# Side-chain swaps in a minibinder against PDS5 homolog A

The binder covered a mostly helical surface of sister chromatid cohesion protein PDS5 homolog A from flowering plants (Mesangiospermae), taking in a nonpolar patch, a proline-containing loop and a charged rim. The target sequence may represent just one domain.

Target: MAQNLEQQLKEVGSKLETPHSSKDALVKLLKQAASCLSELDQSPPASTLESMQPFLNAIVKPELLKHQDRDVKLLVATCICEITRITAPEAPYSDEVLKDIFHLDCGHF

Starting minibinder, 75 residues: SPMTPYEKAAKMLKRIVRVLGSDEISKLYDLFLKNTSTTKEAIKFLKQYIKDNPGMSDELRLAIDLLLAILEKGQ

Computed backbone of the complex, before any changes:
């Protein structure tokens, strides 16, 4: 069960790295990611976190954090909240990345 | 020994204070520590803080939403 979730998150992460998806394709990917994340328990094994690393890096890229579409904004925020729950208290992000997340003009997070 | 959701939230908030350093976040941290000691108390405090501070910055609101995610789903 956890390996299926990991594989789905790997696939979503890889697809988020691909240039240009339609808005509908992006929303579908983010919904899939949010669903997978919601099923993960807190403090997953190190191997699970390692396999998720491409996704964890992709979700905080500026093009997603600063995306103009309301649905995309909400889904990105949902994914980040789930990641924080899963990894707390040790977010998988440097202090620099965390600062960027909080300093975004994100009145819609 | 595993951390409680409360302990995870408190540590995350401490890190957010260090990273951001704003007076607004520091005030939340001080009040959080003074007024809470359990997961249930922390959830109640943060939800009430949102109600009492409708003009809070987006930065502060994001911090509170992240803490609530840790507390409510972490059990």
């Amino acid at each position: 069960m956890a390996q299926n979730l990991e594989q789905q998150l790997k696939e979503v992460g890889s697809k988020l790295e691909t240039p240009h998806s339609s808005k509908d394709a992006l929303v579908k990917l983010l919904k899939q990611a949010a669903s997978c994340l919601s099923e993960l328990d807190q403090s997953p094994p190190a191997s699970t976190l390692e396999s998720m690393q491409p996704f964890l890096n992709a979700i905080v890229k500026p093009e997603l954090l600063k995306h103009q579409d309301r649905d995309v904004k909400l889904l990105v925020a949902t994914c980040i909240c789930e990641i924080t729950r899963i990894t707390a208290p040790e977010a998988p992000y440097s202090d620099e990345v965390l600062k960027d997340i909080f300093h975004l003009d994100c009145g819609h997070f | 020994s595993p951390m409680t959701p409360y302990e995870k939230a408190a540590k995350m908030l401490k890190r957010i204070v260090r990273v951001l350093g704003s007076d607004e976040i520091s005030k939340l941290y001080d009040l959080f520590l003074k007024n809470t000691s359990t997961t249930k108390e922390a959830i109640k405090f943060l939800k009430q803080y949102i109600k009492d501070n409708p003009g809070m910055s987006d930065e502060l609101r994001l911090a509170i939403d992240l803490l609530l995610a840790i507390l409510e789903k972490g059990q």

Nothing was measured at the bench: the structures were predicted, and each effect was judged from the computed interface.

At the start, the binder's first helix ran from the target's loop at Ala88 and Pro89 to Asp95, Leu98, Lys99 and Phe102. Its fourth helix lay across target Cys81, Thr84, Arg85 and Phe102. Each mutant was compared with the parent, meaning the best design up to that point.

1. The first mutant paired L60A and L66M in the fourth helix. Binder Leu60 had no lasting contact with the target, while Leu66 lay against target Cys81, Thr84 and Phe102. The modelled interaction got stronger, and this became the parent. Met66 kept the same partners, and binder Ala69 now reached target Cys81. Flexible methionine may have fitted the patch better, although neither swap was tested alone.

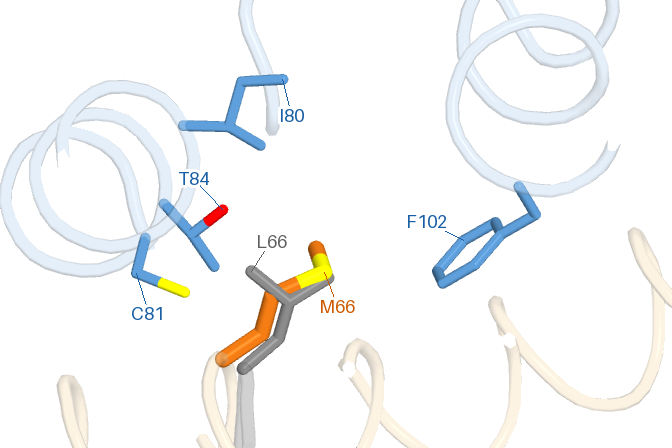
L66M beside target Ile80, Cys81, Thr84 and Phe102, with the old side chain gray, the new one orange and target residues blue. These views use one predicted model apiece and draw its polar contacts as dashes; the text counts only contacts that most of the models share.

2. E59T replaced a fourth-helix glutamate that rested on target Phe102. Predicted binding was essentially unchanged, so the parent stayed. Threonine kept that contact and added a hydrogen bond to the Phe102 backbone, which perhaps only repaid the cost of displacing water.

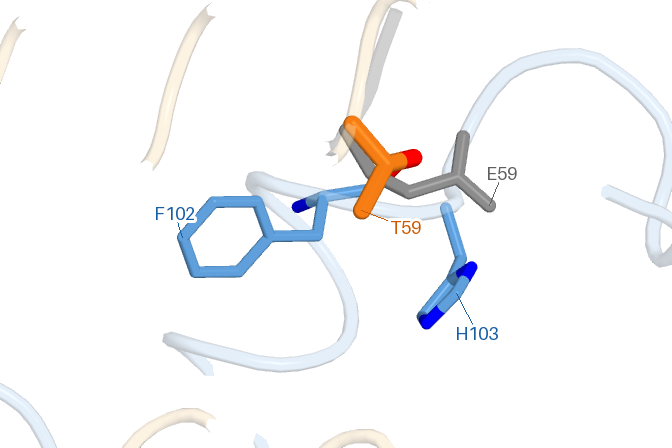
E59T with target Phe102 and His103.

3. M66E put a carboxylate where the binder's methionine met target Cys81, Thr84 and Phe102. This swap was predicted to destabilize the complex severely. The binder could no longer be placed reliably, leaving no new contacts to read. Burying a charge against this largely nonpolar patch was the likely problem.

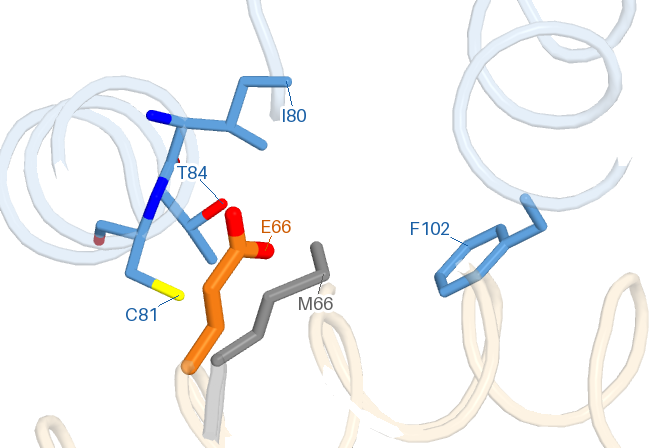
M66E laid onto the parent's pose, with target Ile80, Cys81, Thr84 and Phe102.

4. In the first helix, K11I exchanged a lysine that leaned on target Pro89 for a branched hydrocarbon. The modelled interaction held about level, and the swap was not kept. Isoleucine touched the same proline, suggesting that the contact had no need of a positive charge.

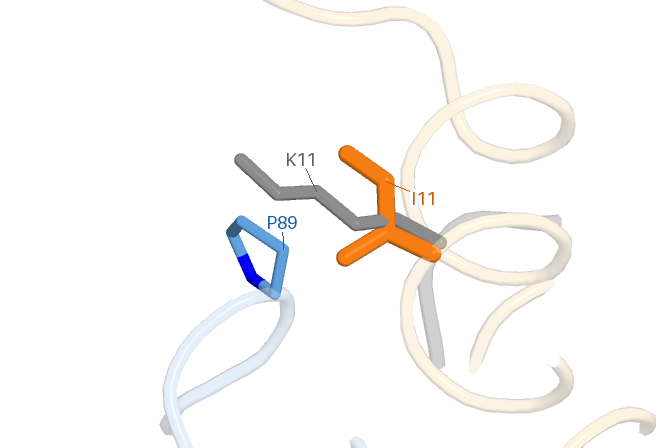
K11I next to target Pro89.

5. M12I came together with A42G. Binder Met12, in the first helix, touched target Thr84, whereas Ala42, in the third, had no regular partner on the target. The mutant was predicted to bind better and took over as parent. Ile12 contacted target Pro89 instead, and Gly42 remained unengaged. A compact hydrocarbon against the proline ring was a plausible benefit, but the two swaps could not be separated.

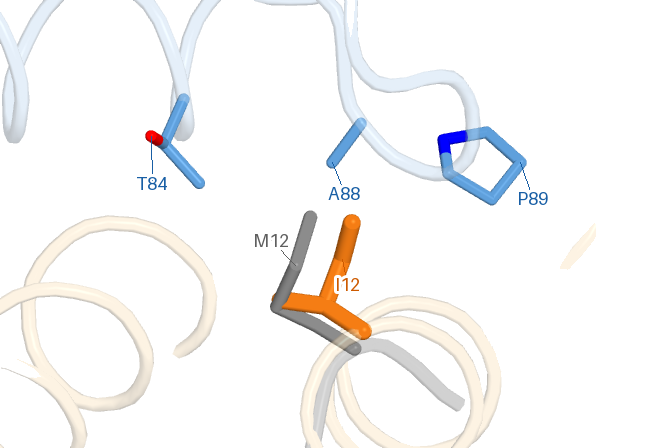
M12I with target Thr84, Ala88 and Pro89.

6. K8F replaced a first-helix lysine that, in this parent, hydrogen-bonded to target Gln42 and Ser43 and lay along Ala88 and Pro89. The swap was expected to hurt. The ring spread over target residues Ala88 to Ala91 but could form neither bond. Binder Lys11 and Ile12 also left target Pro89, and binder Ile70 lost its backbone bond to target Gln42, so the ring seemed to unsettle its neighbors.

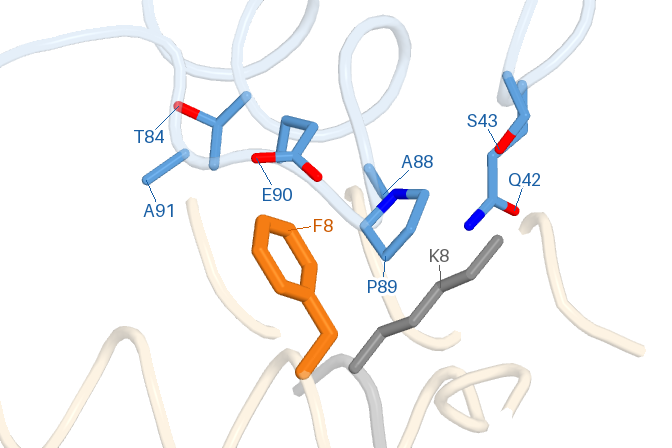
K8F among target Gln42, Ser43, Thr84 and Ala88 to Ala91.

7. Binder Leu62, in the fourth helix, sat against target Phe102, and L62N substituted an amide of similar size. The modelled interaction became much weaker. Asparagine hydrogen-bonded to the target backbone at Phe102 and Leu104, which apparently did not make up for losing nonpolar contact with the phenylalanine.

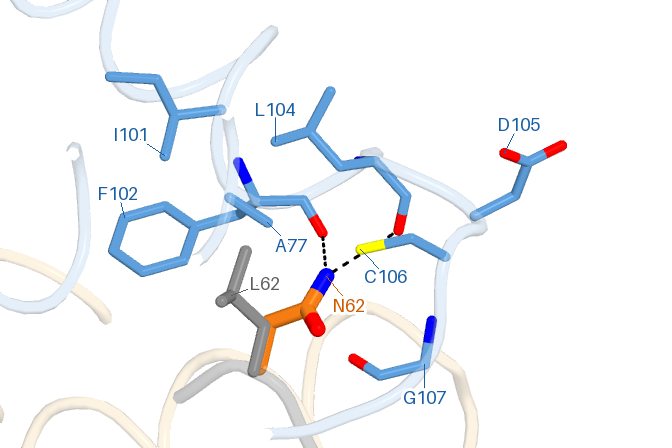
L62N with target Ala77, Ile101, Phe102 and Leu104 to Gly107.

8. K8Q and L62I altered both the lysine that bonded to target Gln42 and Ser43 and the leucine on target Phe102. Together they were predicted to destabilize the complex. Gln8 held Gln42 but not Ser43, while Ile62 still met Phe102. Binder Lys11 and Ile12 lost target Pro89, and binder Arg15 lost its bond to the target's Tyr93 backbone. A loosened first helix could explain the result, though isoleucine's different shape may have contributed.

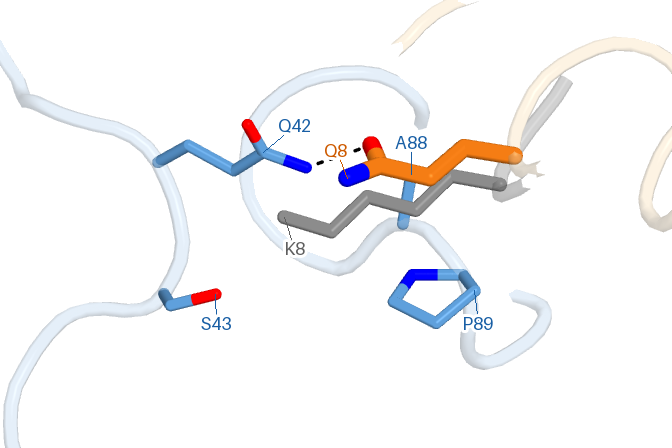
K8Q with target Gln42, Ser43, Ala88 and Pro89.

9. K8Y placed a hydroxyl-bearing ring where lysine had reached target Gln42, Ser43, Ala88 and Pro89. This mutant was predicted to bind far worse. Tyrosine hydrogen-bonded to target Thr87 and the backbone of Thr84 and Glu90, but the lysine's bonds were gone. As with phenylalanine, binder Lys11 and Ile12 came off Pro89 and binder Ile70 lost its Gln42 bond. The new contacts probably came at the expense of a better arrangement.

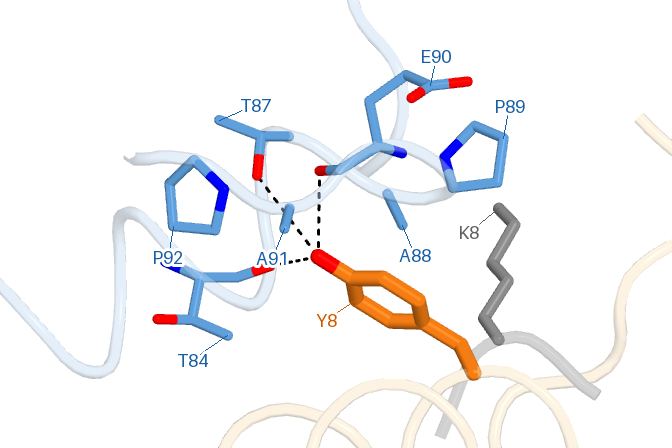
K8Y near target Thr84 and Thr87 to Pro92.

10. M66F brought an aromatic ring to the methionine's site on target Cys81, Thr84 and Phe102. The modelled interaction weakened. Phenylalanine retained those partners and also reached target Ile80, so lost contacts were not the explanation. A rigid ring may simply have fitted less comfortably than a flexible chain.

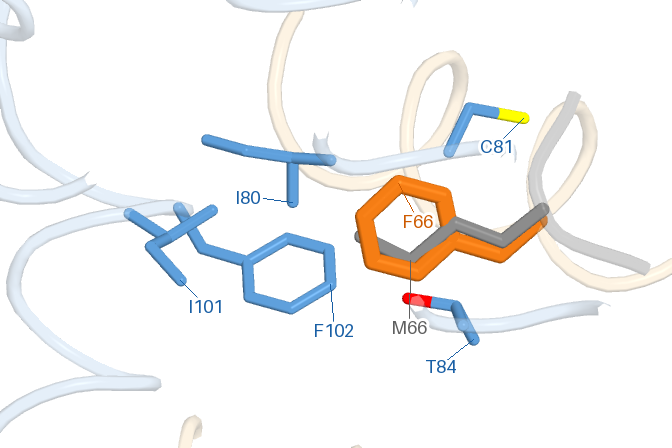
M66F with target Ile80, Cys81, Thr84, Ile101 and Phe102.

11. K8F returned, now alongside D65Y. Binder Lys8 bonded to target Gln42 and Ser43, and Asp65, in the fourth helix, only grazed target Cys81. The pair was expected to hurt badly. Tyr65 found target Phe109, Phe8 lay on the loop without the lysine's bonds, and binder Met66 lost target Thr84. Since K8F alone had cost less, the tyrosine probably added to the damage.

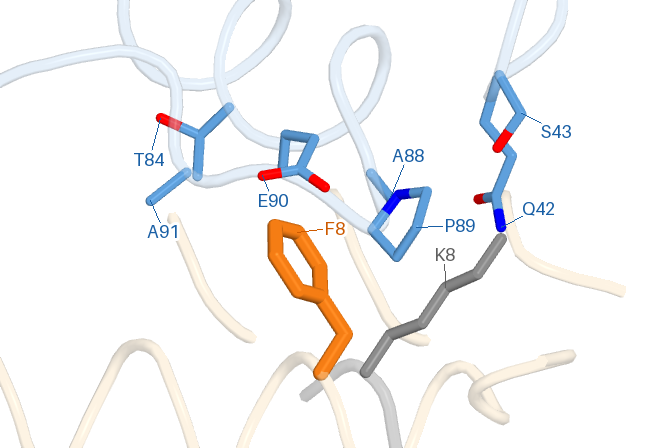
K8F with target Gln42, Ser43, Thr84 and Ala88 to Ala91.

12. I12Q and K73M changed both contacting helices. Binder Ile12 touched target Pro89, while Lys73 hydrogen-bonded to the target's Ser38 backbone and lay against Arg85 despite their like charges. Predicted binding fell sharply. Gln12 shifted to target Thr84, and Met73 touched target Gln42 and Arg85 without the Ser38 bond. Any relief of repulsion was apparently outweighed by losing that bond, the proline contact, or both.

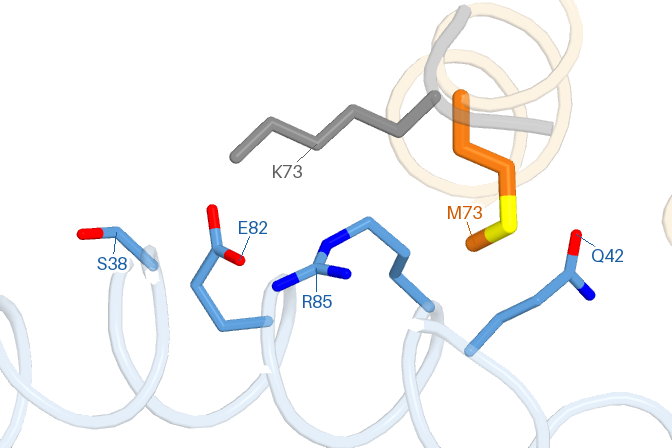
K73M among target Ser38, Gln42, Glu82 and Arg85.

13. M66T shortened the binder side chain that spanned target Cys81, Thr84 and Phe102. The complex was predicted to be much less stable. Threonine reached only Thr84, and binder Lys8 lost its bond to target Gln42. Taken with the other swaps here, this suggested a need for nonpolar reach without aromatic bulk.

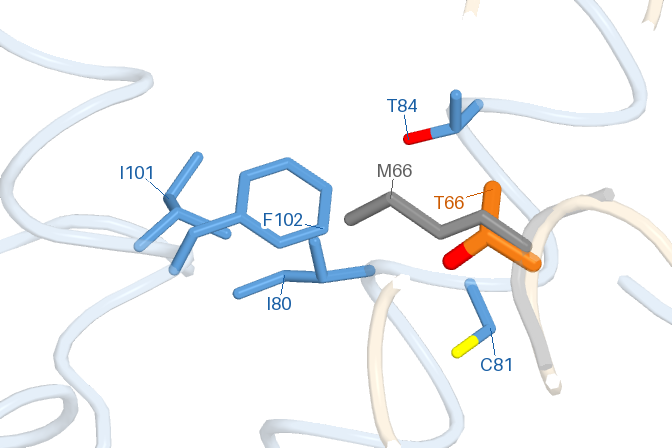
M66T with target Ile80, Cys81, Thr84, Ile101 and Phe102.

14. K11A cut the binder lysine on target Pro89 back to a methyl group. The swap was expected to help, and it was carried into a new parent. Alanine hardly reached the proline, but binder Ile12 gained target Thr84 and Ala88, and binder Arg15 gained target Ala91. Because uncharged isoleucine had made no difference here, small size seemed the likelier cause, perhaps letting the helix settle closer.

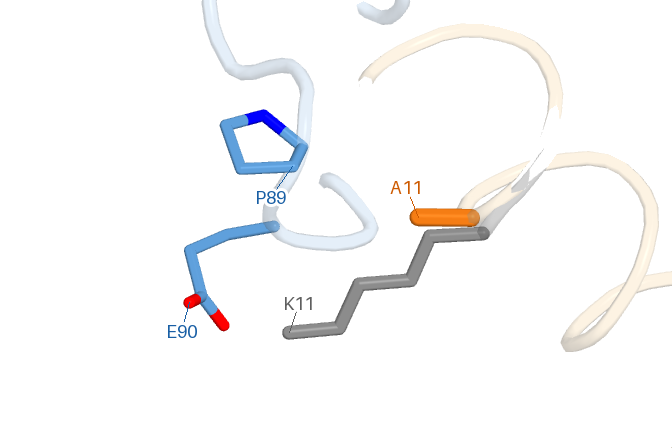
K11A beside target Pro89 and Glu90.

15. V19T and A63N added polar groups to the first and fourth helices. Binder Val19 nestled among target Asp95, Leu98 and Lys99, and Ala63 just brushed target Phe102. The mutant was predicted to bind much worse, and no trustworthy arrangement of the complex emerged. Either swap may have stranded a polar group in a sheltered spot, but there were no dependable contacts to show it.

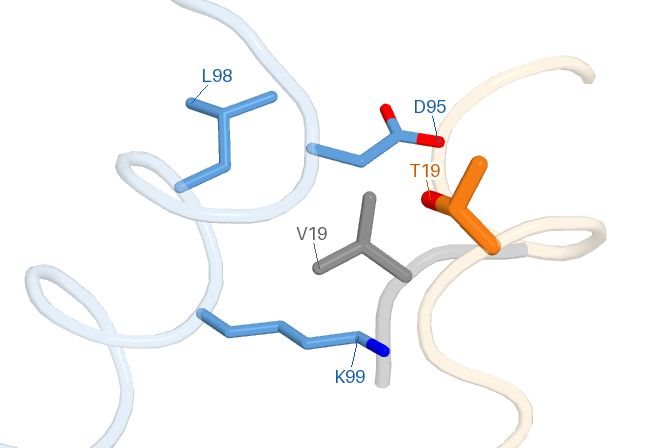
V19T laid onto the parent's pose, with target Asp95, Leu98 and Lys99.

16. D58F and I70L lay toward opposite ends of the fourth helix. Binder Asp58 skimmed target Gly107, His108 and Phe109, while Ile70 rested on target Arg85 and Ala88 and bonded through its backbone to Gln42. The modelled interaction got far weaker. Phe58 engaged target Leu104, Cys106 and Phe109, Leu70 kept the isoleucine's partners, and binder Lys73 gained a salt bridge to target Glu82. These contacts did not explain the drop.

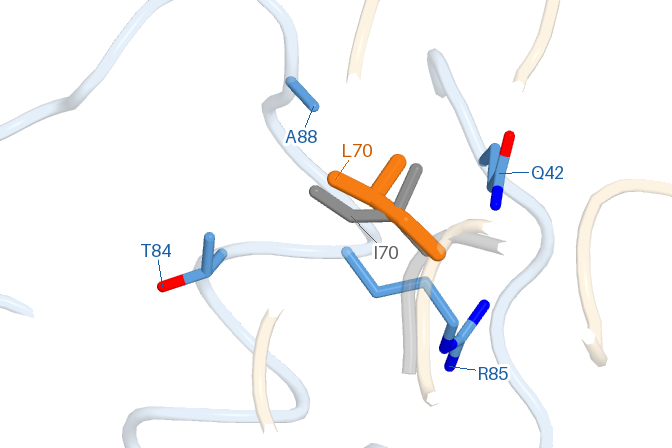
I70L with target Gln42, Thr84, Arg85 and Ala88.

17. A63I enlarged the binder alanine at the edge of target Phe102, and I70E put a charge in place of the isoleucine on target Arg85 and Ala88. The combination was predicted to destabilize the complex greatly, and the binder's position became uncertain. Crowding at position 63 or lost nonpolar contact at 70 could each have been responsible, whatever attraction the arginine offered a glutamate.

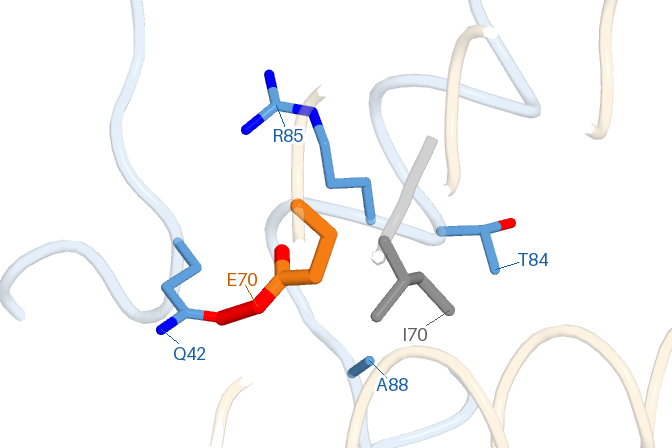
I70E laid onto the parent's pose, with target Gln42, Thr84, Arg85 and Ala88.

18. I16M and I70Q replaced the first-helix isoleucine on target Phe102 and the fourth-helix one on target Arg85 and Ala88. Much worse binding was predicted. Met16 still touched Phe102. Gln70 added a hydrogen bond to target Gln42 but gave up Arg85 and Ala88, and binder Ala69 lost target Cys81. Trading nonpolar contact for a polar bond was a possible cause, though I16M could have shared the blame.

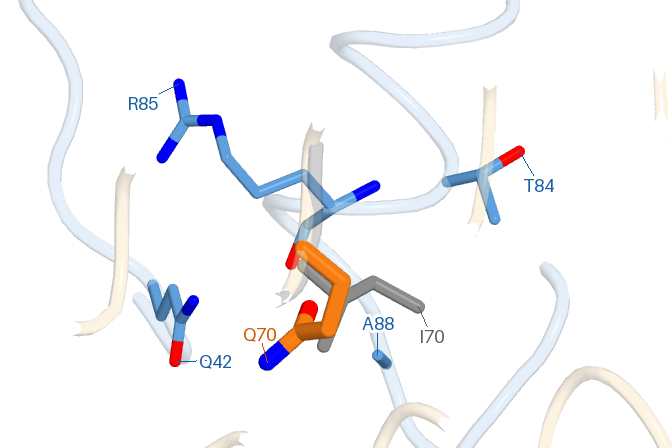
I70Q with target Gln42, Thr84, Arg85 and Ala88.

The best design overall was mutant 14, which carried K11A, M12I, A42G, L60A and L66M. It was predicted to bind far better than the starting design, with a confidently modelled interface.

Final design: SPMTPYEKAAAILKRIVRVLGSDEISKLYDLFLKNTSTTKEGIKFLKQYIKDNPGMSDEARLAIDMLLAILEKGQ

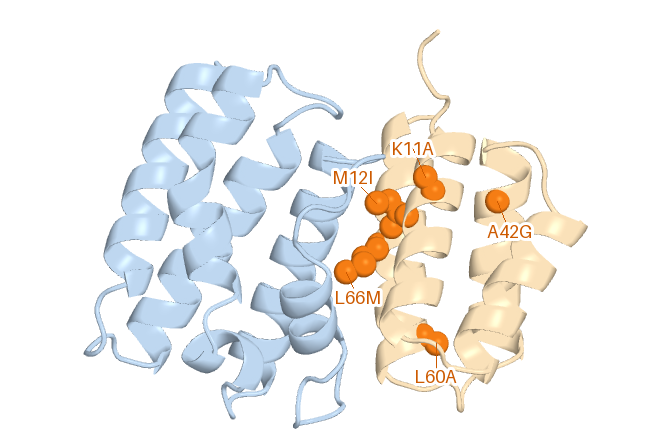
The whole final complex, with the target pale blue, the binder pale orange and side chains that differ from the start as orange spheres.

The predictions favored nonpolar cover for target Cys81, Thr84 and Phe102. Binder Met66 spanned that patch, while Ile16, Leu20, Glu59 and Leu62 gathered around the phenylalanine. Position 66 did best with a long, flexible, uncharged chain, position 62 preferred leucine to an amide, and position 59 tolerated threonine.

Along the target's Ala88 and Pro89 loop, the favored binder had lysine at 8, a small residue at 11 and isoleucine at 12. Lysine outperformed every replacement, although its bonds to target Gln42 and Ser43 were not evident in the final model. At the rim, binder Arg15 formed a salt bridge with target Asp95, Val19 met target Leu98, Ile70 covered target Arg85 and Ala88, and Lys73 bonded to target Ser38. The case for keeping these was less direct, since Arg15 was never swapped and the others changed only in double mutants.

The predictions argued against aromatic rings at binder positions 8 and 66, against charged or short polar residues on the central patch, and against gaining hydrogen bonds at the cost of existing nonpolar contacts.